Editing a minibinder against a crab RRP5 homolog

The target is RRP5 homolog isoform X2 from the Chinese mitten crab, Eriocheir sinensis. The sequence used here may be a single domain of that protein.

Target sequence: MDFETMLQGSPNSSAVWIQFVSFHLESAEVDKAKAVARRALQVMDAQEEEERLNVWTVLLRLEVLYGGPESVAEAYREALATNDQLKVHLAMAMVYAESENPWRPRGCTSTCPRSSVRS

The binding site is a largely helical surface, with hydrophobic and aromatic side chains interspersed with charged ones. The binder has 71 residues and three helices.

Starting binder sequence: MSLEERLQKLGKRLERAVEESERPVKEGKKIYYEYKKLKYEVAKENGDLDPEEVLEVLESQTERFRKVFLA

In silico complex, binder last:
């Protein structure tokens, strides 16, 4: 999938950026996944508040899953400074509530219960 | 205290927990539970605030979460 071409046509689409992040995570390229999320925030228009918040939520999740306490705190502070505070607080609470679950990219390939549980 | 003020106060607790590394997962789960509880309370009864305004905030956060994690 050629994400650079897709983003030329839809640079404000958080859905396309998140697919790009997920592509790198499926390849175990966490540093590249974070770089894509950060690049999205550099490219997307400031007025696209909802789309930008979706990307901030991804970045927060990446730091919680793969970063340390300092990078998590820095990303949270940064998100609070540039977005609606209530929405960021709720996004962060949701990220922590889901932190036991691994990243689930589009096209889930997990084994269905039928193959592992027959009783 | 207004529903918005309650949610902001819970958010400040989470912010402190994250900055001080004092059980942020536990605090985040508490705040997410309170968010779901408020969504239920607003859906069942009118409060002192405009329930449609509060539901719009809660619903937009739920949909945004779904986009991030289920896209």
């Amino acid at each position: 999938m050629d994400f650079e071409t897709m983003l030329q046509g839809s640079p404000n689409s958080s859905a396309v950026w998140i697919q790009f992040v997920s592509f790198h995570l499926e390849s175990a390229e966490v540093d590249k996944a974070k770089a894509v999320a950060r690049r999205a925030l550099q490219v997307m228009d400031a007025q696209e508040e909802e789309e930008r918040l979706n990307v901030w939520t991804v970045l927060l999740r990446l730091e919680v899953l793969y970063g340390g306490p300092e990078s998590v705190a820095e990303a949270y502070r940064e998100a609070l400074a540039t977005n609606d505070q209530l929405k960021v607080h709720l996004a962060m609470a949701m990220v922590y509530a889901e932190s036991e679950n691994p990243w689930r990219p589009r096209g889930c390939t997990s084994t269905c219960p039928r193959s592992s549980v027959r009783s | 205290m207004s529903l918005e003020e309650r949610l902001q106060k819970l958010g400040k607790r989470l912010e402190r927990a994250v900055e001080e590394s004092e059980r942020p997962v536990k605090e985040g789960k508490k705040i997410y539970y309170e968010y779901k509880k408020l969504k239920y309370e607003v859906a069942k009864e009118n409060g002192d605030l405009d329930p449609e305004e509060v539901l719009e905030v809660l619903e937009s956060q739920t949909e945004r979460f779904r986009k991030v994690f289920l896209a």

At the outset, the binder's first helix lies against target residues including Y76, L86 and H89. Its second covers target L90, A93, Y96 and A97, while its third helix and tail reach target M94, E98 and R61. Each design is made from the best one so far, the running best, and compared with it. All structures and binding effects here are computed, not measured in a laboratory.

The first design carries Y32F, in the second helix, where the tyrosine rests on target A93, M94 and A97. With this edit, the binder is predicted to attach less firmly. The phenylalanine keeps those partners and adds target L90, but the tail shifts and binder V68 leaves target N54, T57 and V58. The cost may lie in that distant rearrangement.

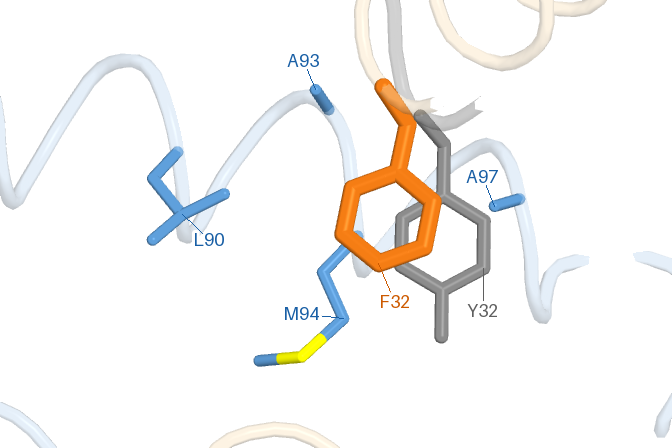
Y32F beside target L90, A93, M94 and A97, with the old side chain gray, the new one orange and target residues blue. Only one of the repeated predictions is pictured each time, with dashes for its possible hydrogen bonds; a bond that most other predictions lack is treated as absent in the text.

V25R replaces a second-helix valine that touches target Y96. The predicted affinity trails that of the running best. The arginine still meets Y96 and forms a salt bridge with target E100, while the tail loses target T57 and V95. An exposed ion pair often gains little over contact with water, perhaps too little to offset these losses.

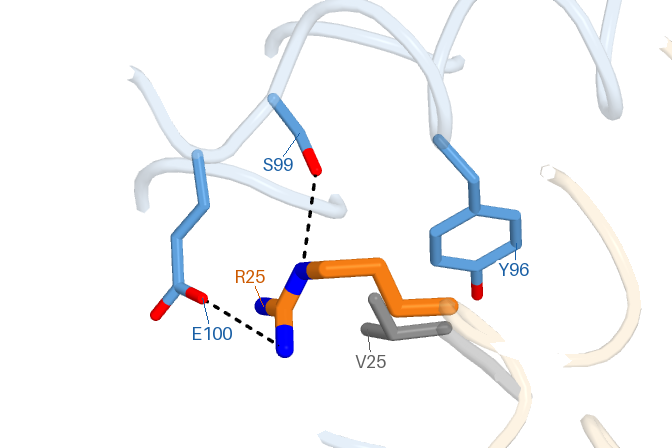
V25R with target Y96, S99 and E100.

K36F changes a second-helix lysine that has no lasting contact with the target. This variant is expected to associate far less readily than the running best. No reliable bound arrangement emerges, so the contacts cannot explain the loss.

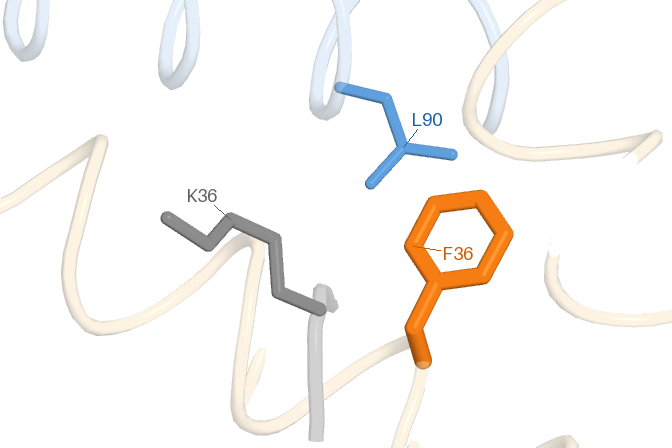
K36F laid onto the earlier pose, near target L90.

The binder is next altered by A71F, at a terminal alanine that only grazes target R106. Its modelled grip is greatly loosened. The complex is too uncertain to show what the ring does, and the starting design remains the running best.

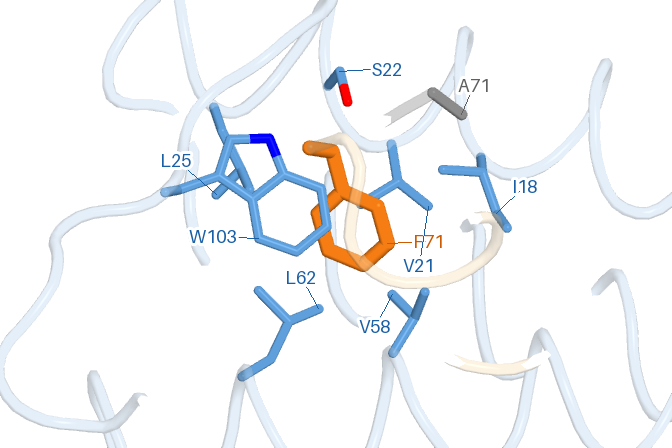
A71F laid onto the earlier pose, near target I18, L25, V58 and W103.

R23N+Y32F+K39Y+L58F edits the loop after the first helix, two sites in the second helix and one in the third. Of the old residues, only Y32 has steady partners, target A93, M94 and A97. Put simply, the set is predicted to make the binder stick more tightly, and all four edits are carried forward. Binder F32 keeps the same partners, N23 has none, and Y39 and F58 both settle against target L90. Covering that leucine with aromatic rings plausibly helps, though no single edit can be credited. Y32F, unfavorable alone, is at least tolerated in this company.

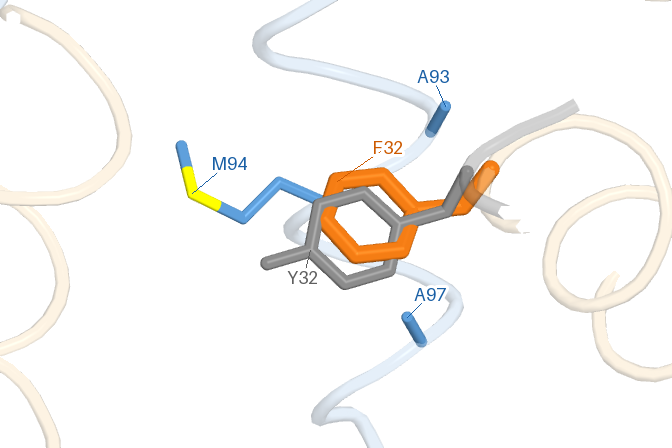
Y32F with target A93, M94 and A97.

K36F+P51V changes positions in the second and third helices, neither in steady contact with the target. Carrying the pair, the binder is computed to attach far less firmly. It docks differently, with F36 against target H89 and A93, including a backbone hydrogen bond to H89, and V51 against target A73, Y76 and R77. New hydrophobic groups outside the interface may invite a competing, poorer fit.

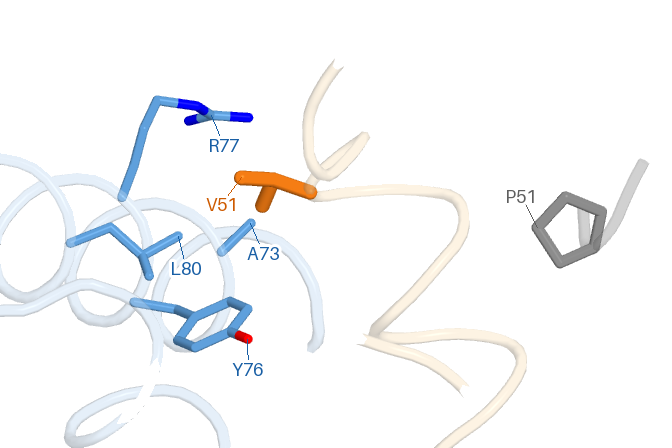
P51V with target A73, Y76, R77 and L80, the old binder laid onto the new pose.

R64K replaces a third-helix arginine that forms a salt bridge with target E50 and a hydrogen bond with target N54. The predicted affinity exceeds that of the running best, and the edit is kept. The lysine has no steady partner, but binder V25, T62 and F65 gain target S99, E98 and T57, respectively. Releasing the arginine's contacts may let the binder seat better while preserving a positive charge near an acidic patch.

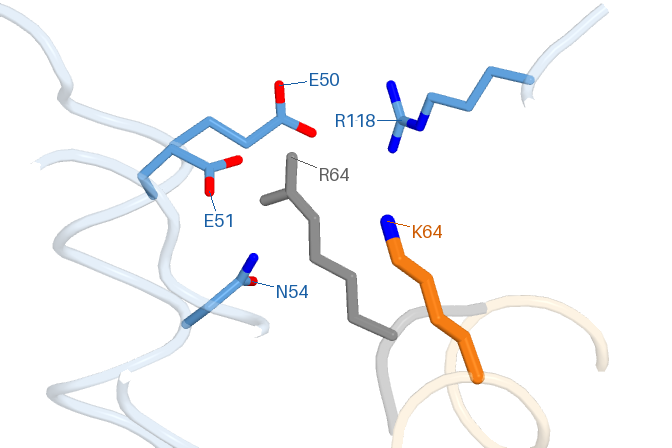
R64K with target E50, E51, N54 and R118.

In G28R+K29D+K64E+A71L, the old K29 lies on target A97 and pairs with target E100. Binder G28 skims target A93 and Y96, A71 skims target W103, and K64 is free. The variant is predicted to associate far less readily, and it finds no dependable placement. Two charge reversals near target glutamates and a bulky replacement for glycine are all plausible causes, which this design cannot separate.

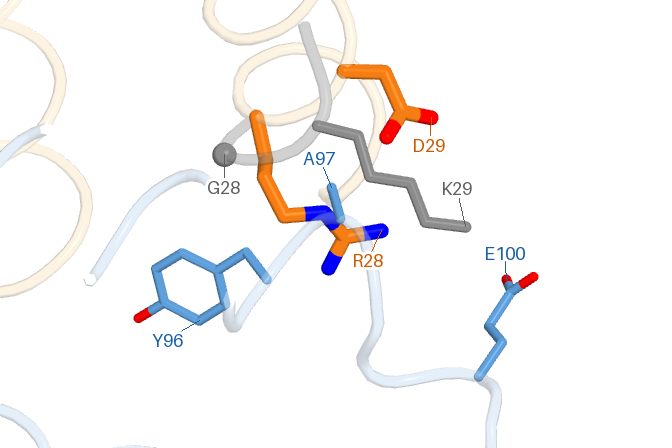
G28R+K29D laid onto the earlier pose, with target Y96, A97 and E100.

V25A+K29Q alters the second helix, where V25 touches target Y96 and S99, and K29 touches target A97 and E100. The binder's computed grip is loosened. The alanine meets target Y96 and E100 but not S99, and binder Y39 picks up target L90. The glutamine keeps the lysine's neighbors without its salt bridge to E100. The lost charge pair, the smaller side chain at position 25, or both may be responsible.

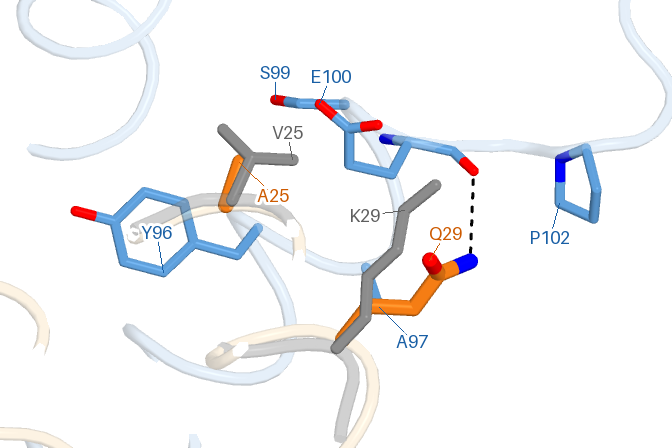
V25A+K29Q with target Y96, A97, S99 and E100.

P24E+F69E replaces a second-helix proline resting on target Y96 and a tail phenylalanine lodged among target V58, R61, L62 and L65. In short, the binder is expected to stick far less tightly. Binder E24 still meets Y96, but E69 keeps only R61 and sits close to target E98. Trading hydrophobic packing for like-charge repulsion probably contributes, although the proline's loss may also matter.

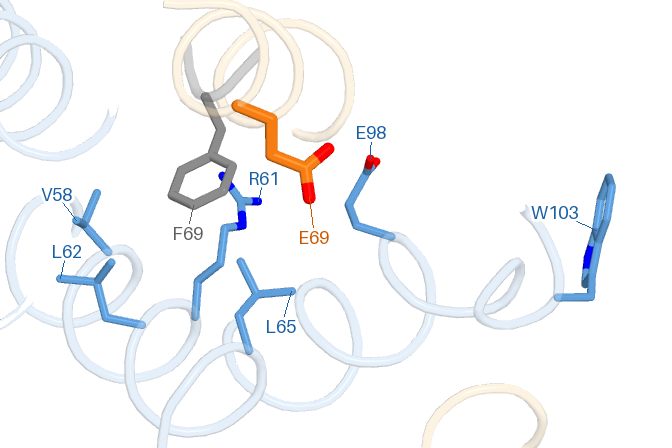
F69E among target V58, R61, L62, L65 and E98.

F32E+Y35H+K64E+F65H changes the free K64 and three aromatic residues. Binder F32 covers target A93, M94 and A97, Y35 covers target H89, L90 and A93, and F65 covers target T57 and M94. With these edits, the binder is predicted to attach far less firmly. No trustworthy complex results, probably because charged and polar groups are poor partners for this mostly nonpolar surface.

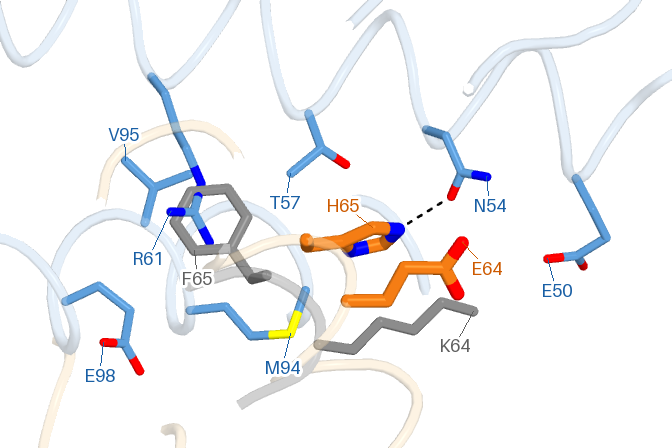
K64E+F65H with target E50, N54, T57 and M94.

Y35R changes only the second-helix tyrosine that spans target H89, L90 and A93. The computed affinity falls far below that of the running best. The arginine retains just L90. Binder L7, L14 and V25 also lose target L86, H89 and S99, respectively, although Q8 gains L86. The broad ring seems to support the surrounding interface in a way that a flexible, charged chain cannot.

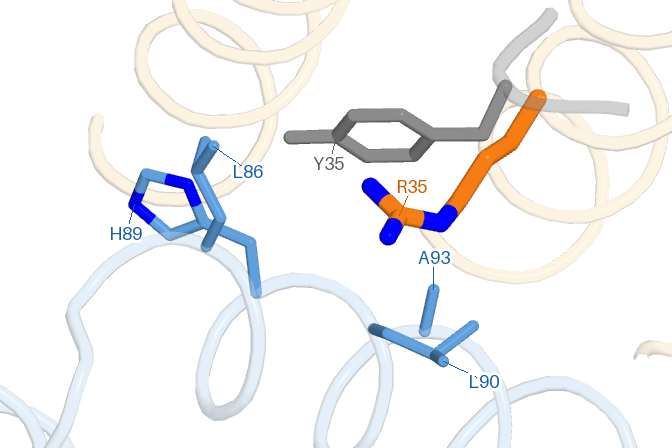
Y35R with target L86, H89, L90 and A93.

F69L edits the tail residue lying against target V58, R61, L62 and L65. The variant is modelled as associating less readily than the running best. The leucine reaches only R61, and binder T62 loses target E98. Hydrophobic character alone appears insufficient here, since the smaller side chain does not span the patch.

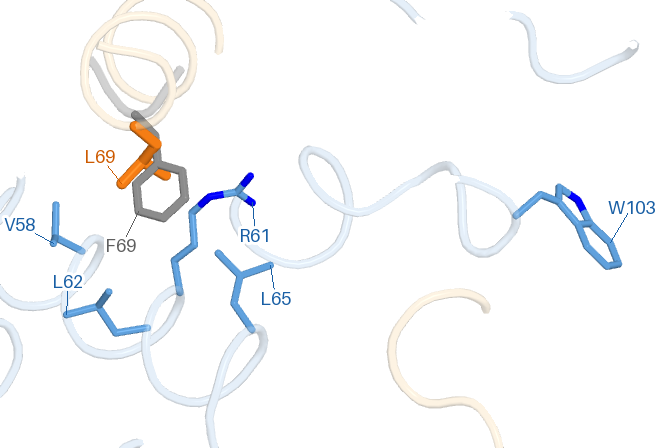
F69L with target V58, R61, L62 and L65.

L14V+P24A+F32M+K64E alters all three helices. Binder L14 sits among target Y76, H89, M92, A93 and Y96, P24 touches target Y96, F32 covers target A93, M94 and A97, and K64 has no partner. The predicted grip is much weakened, and the binder's position becomes uncertain. Reshaping several central side chains may leave gaps, but the charge reversal could contribute too.

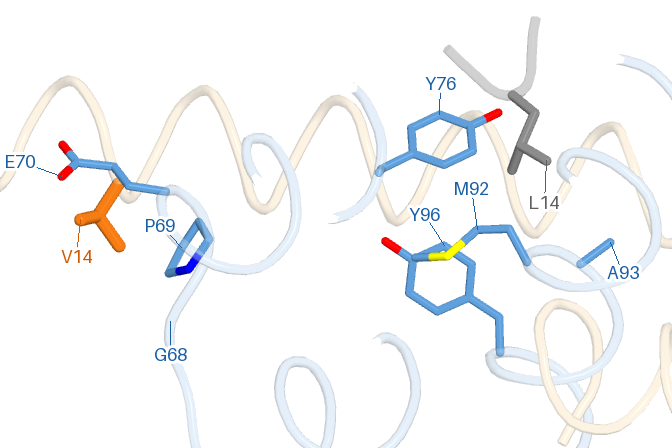
L14V laid onto the earlier pose, with target Y76, M92, A93 and Y96.

E19H+V68T replaces a first-helix glutamate that forms a salt bridge with target R77 and a tail valine that touches target I18. Put simply, the pair is predicted to make the binder stick more tightly, and this design becomes the running best. The histidine only brushes target A73 and R77, the threonine keeps I18, and binder F65 gains target V95. The salt bridge appears dispensable, but the contacts do not clearly explain the gain or show which edit supplies it.

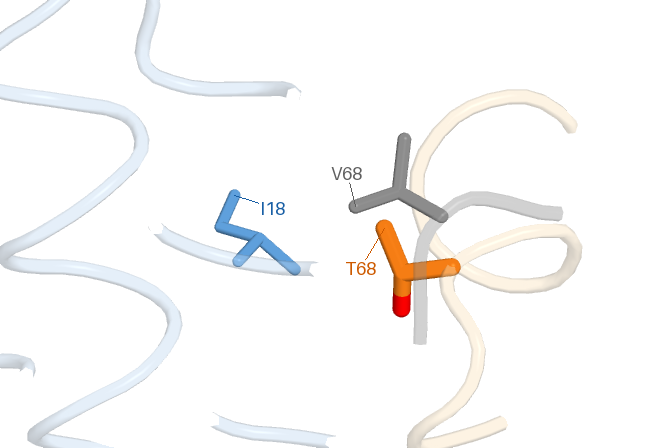
V68T beside target I18.

In E15I+G28P, the first-helix glutamate lies against target Y76 and H89, and the second-helix glycine grazes target A93 and Y96. Carrying both edits, the binder is expected to attach far less firmly. No bound position can be assigned with confidence. Proline lacks the backbone hydrogen that a helix uses for bonding and may distort the second helix, though the isoleucine's effect is not isolated.

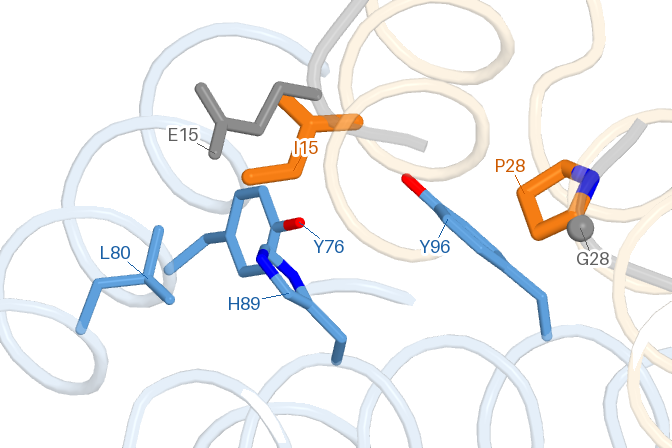
E15I+G28P laid onto the earlier pose, with target Y76, L80, H89 and Y96.

E15Q+P24S edits the same glutamate, beside target Y76 and H89, and the proline on target Y96. The predicted affinity trails that of the running best by a wide margin. The glutamine exchanges H89 for target L80, and the serine stays on Y96, while binder V25 loses target S99 and F58 loses target L90. The rigid proline may set the start of the second helix, and the glutamate may help align the first.

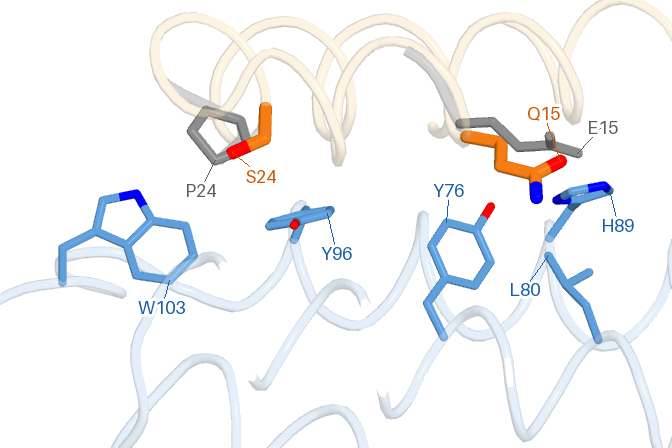
E15Q+P24S with target Y76, L80, H89 and Y96.

Q61M+K64E+R66Q+F69E changes the third helix and tail. Binder R66 forms a salt bridge with target E98, while Q61, K64 and F69 now only brush target M94, N54 and S22, respectively. The variant is computed to associate far less readily. Binder M61 gains target L90, but Q66 loses the salt bridge. Binder E64 hydrogen-bonds to target N54 yet lies near target E50 and E51, and E69 approaches target E98. Repulsion between these acidic groups is a likely cause.

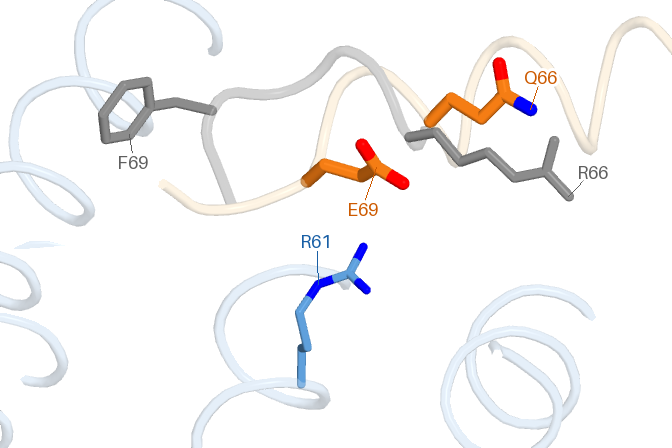
R66Q+F69E with target R61, the old binder laid onto the new pose.

The binder is altered by E15N+Y39Q+L70W+A71F. Its E15 touches target Y76 and H89, Y39 lightly meets target L86 and L90, and the two tail residues have no steady partners. The modelled grip is loosened. Binder W70 reaches target S22, W103, R104 and P105, and F71 reaches target L25, V58, R61 and L62. However, binder N15 loses target H89, Q39 has no partner, and L14, F58 and T62 leave target A93, L90 and E98. The added tail packing apparently fails to repay losses at the center.

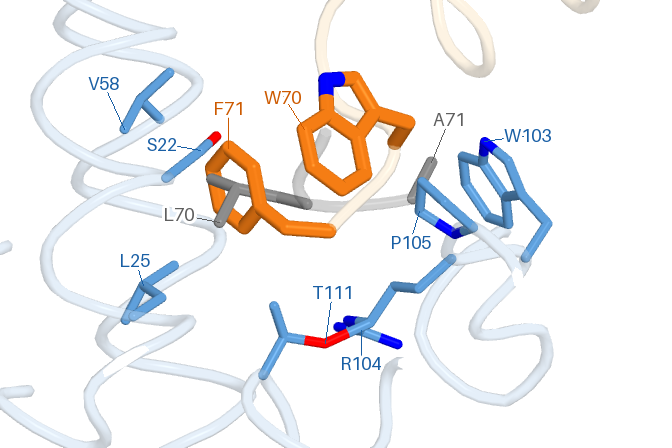
L70W+A71F with target S22, L25, V58, W103, R104 and P105.

The best design overall is the starting binder with E19H+R23N+Y32F+K39Y+L58F+R64K+V68T. It is predicted to bind far better than the start, and its interface is modelled with confidence.

Final binder sequence: MSLEERLQKLGKRLERAVHESENPVKEGKKIFYEYKKLYYEVAKENGDLDPEEVLEVFESQTEKFRKTFLA

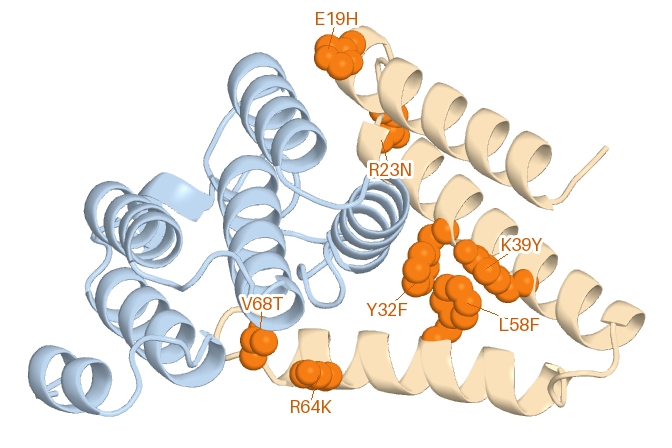
The final complex, with the target pale blue, the binder pale orange and side chains that differ from the start as orange spheres.

The predictions favor a binder that covers the target helix from L86 to E98, along with nearby target Y76, with closely fitting nonpolar side chains. Binder L14 and V18 supply aliphatic packing against target Y76 and Y96, with P24 and V25 also on Y96. Aromatic rings at binder positions 32, 35, 58 and 65 cover target L90, A93, M94 and their neighbors, and the evidence is most direct for Y35. In the tail, phenylalanine at position 69 is preferred to leucine, although its contacts vary between models.

Around this center, the predictions favor positive residues near target glutamates. Binder K29 pairs with target E100, R66 pairs with target E98, and position 64 does better with lysine than with arginine. They disfavor acidic residues at binder positions 29, 64 and 69, and replacement of E15, P24 or G28, though these lessons all come from combined edits. Arginine at 25 or 35 and phenylalanine at 36 or 71 are each disfavored alone. New contacts at the edge appear to be worth less than keeping the central packing intact.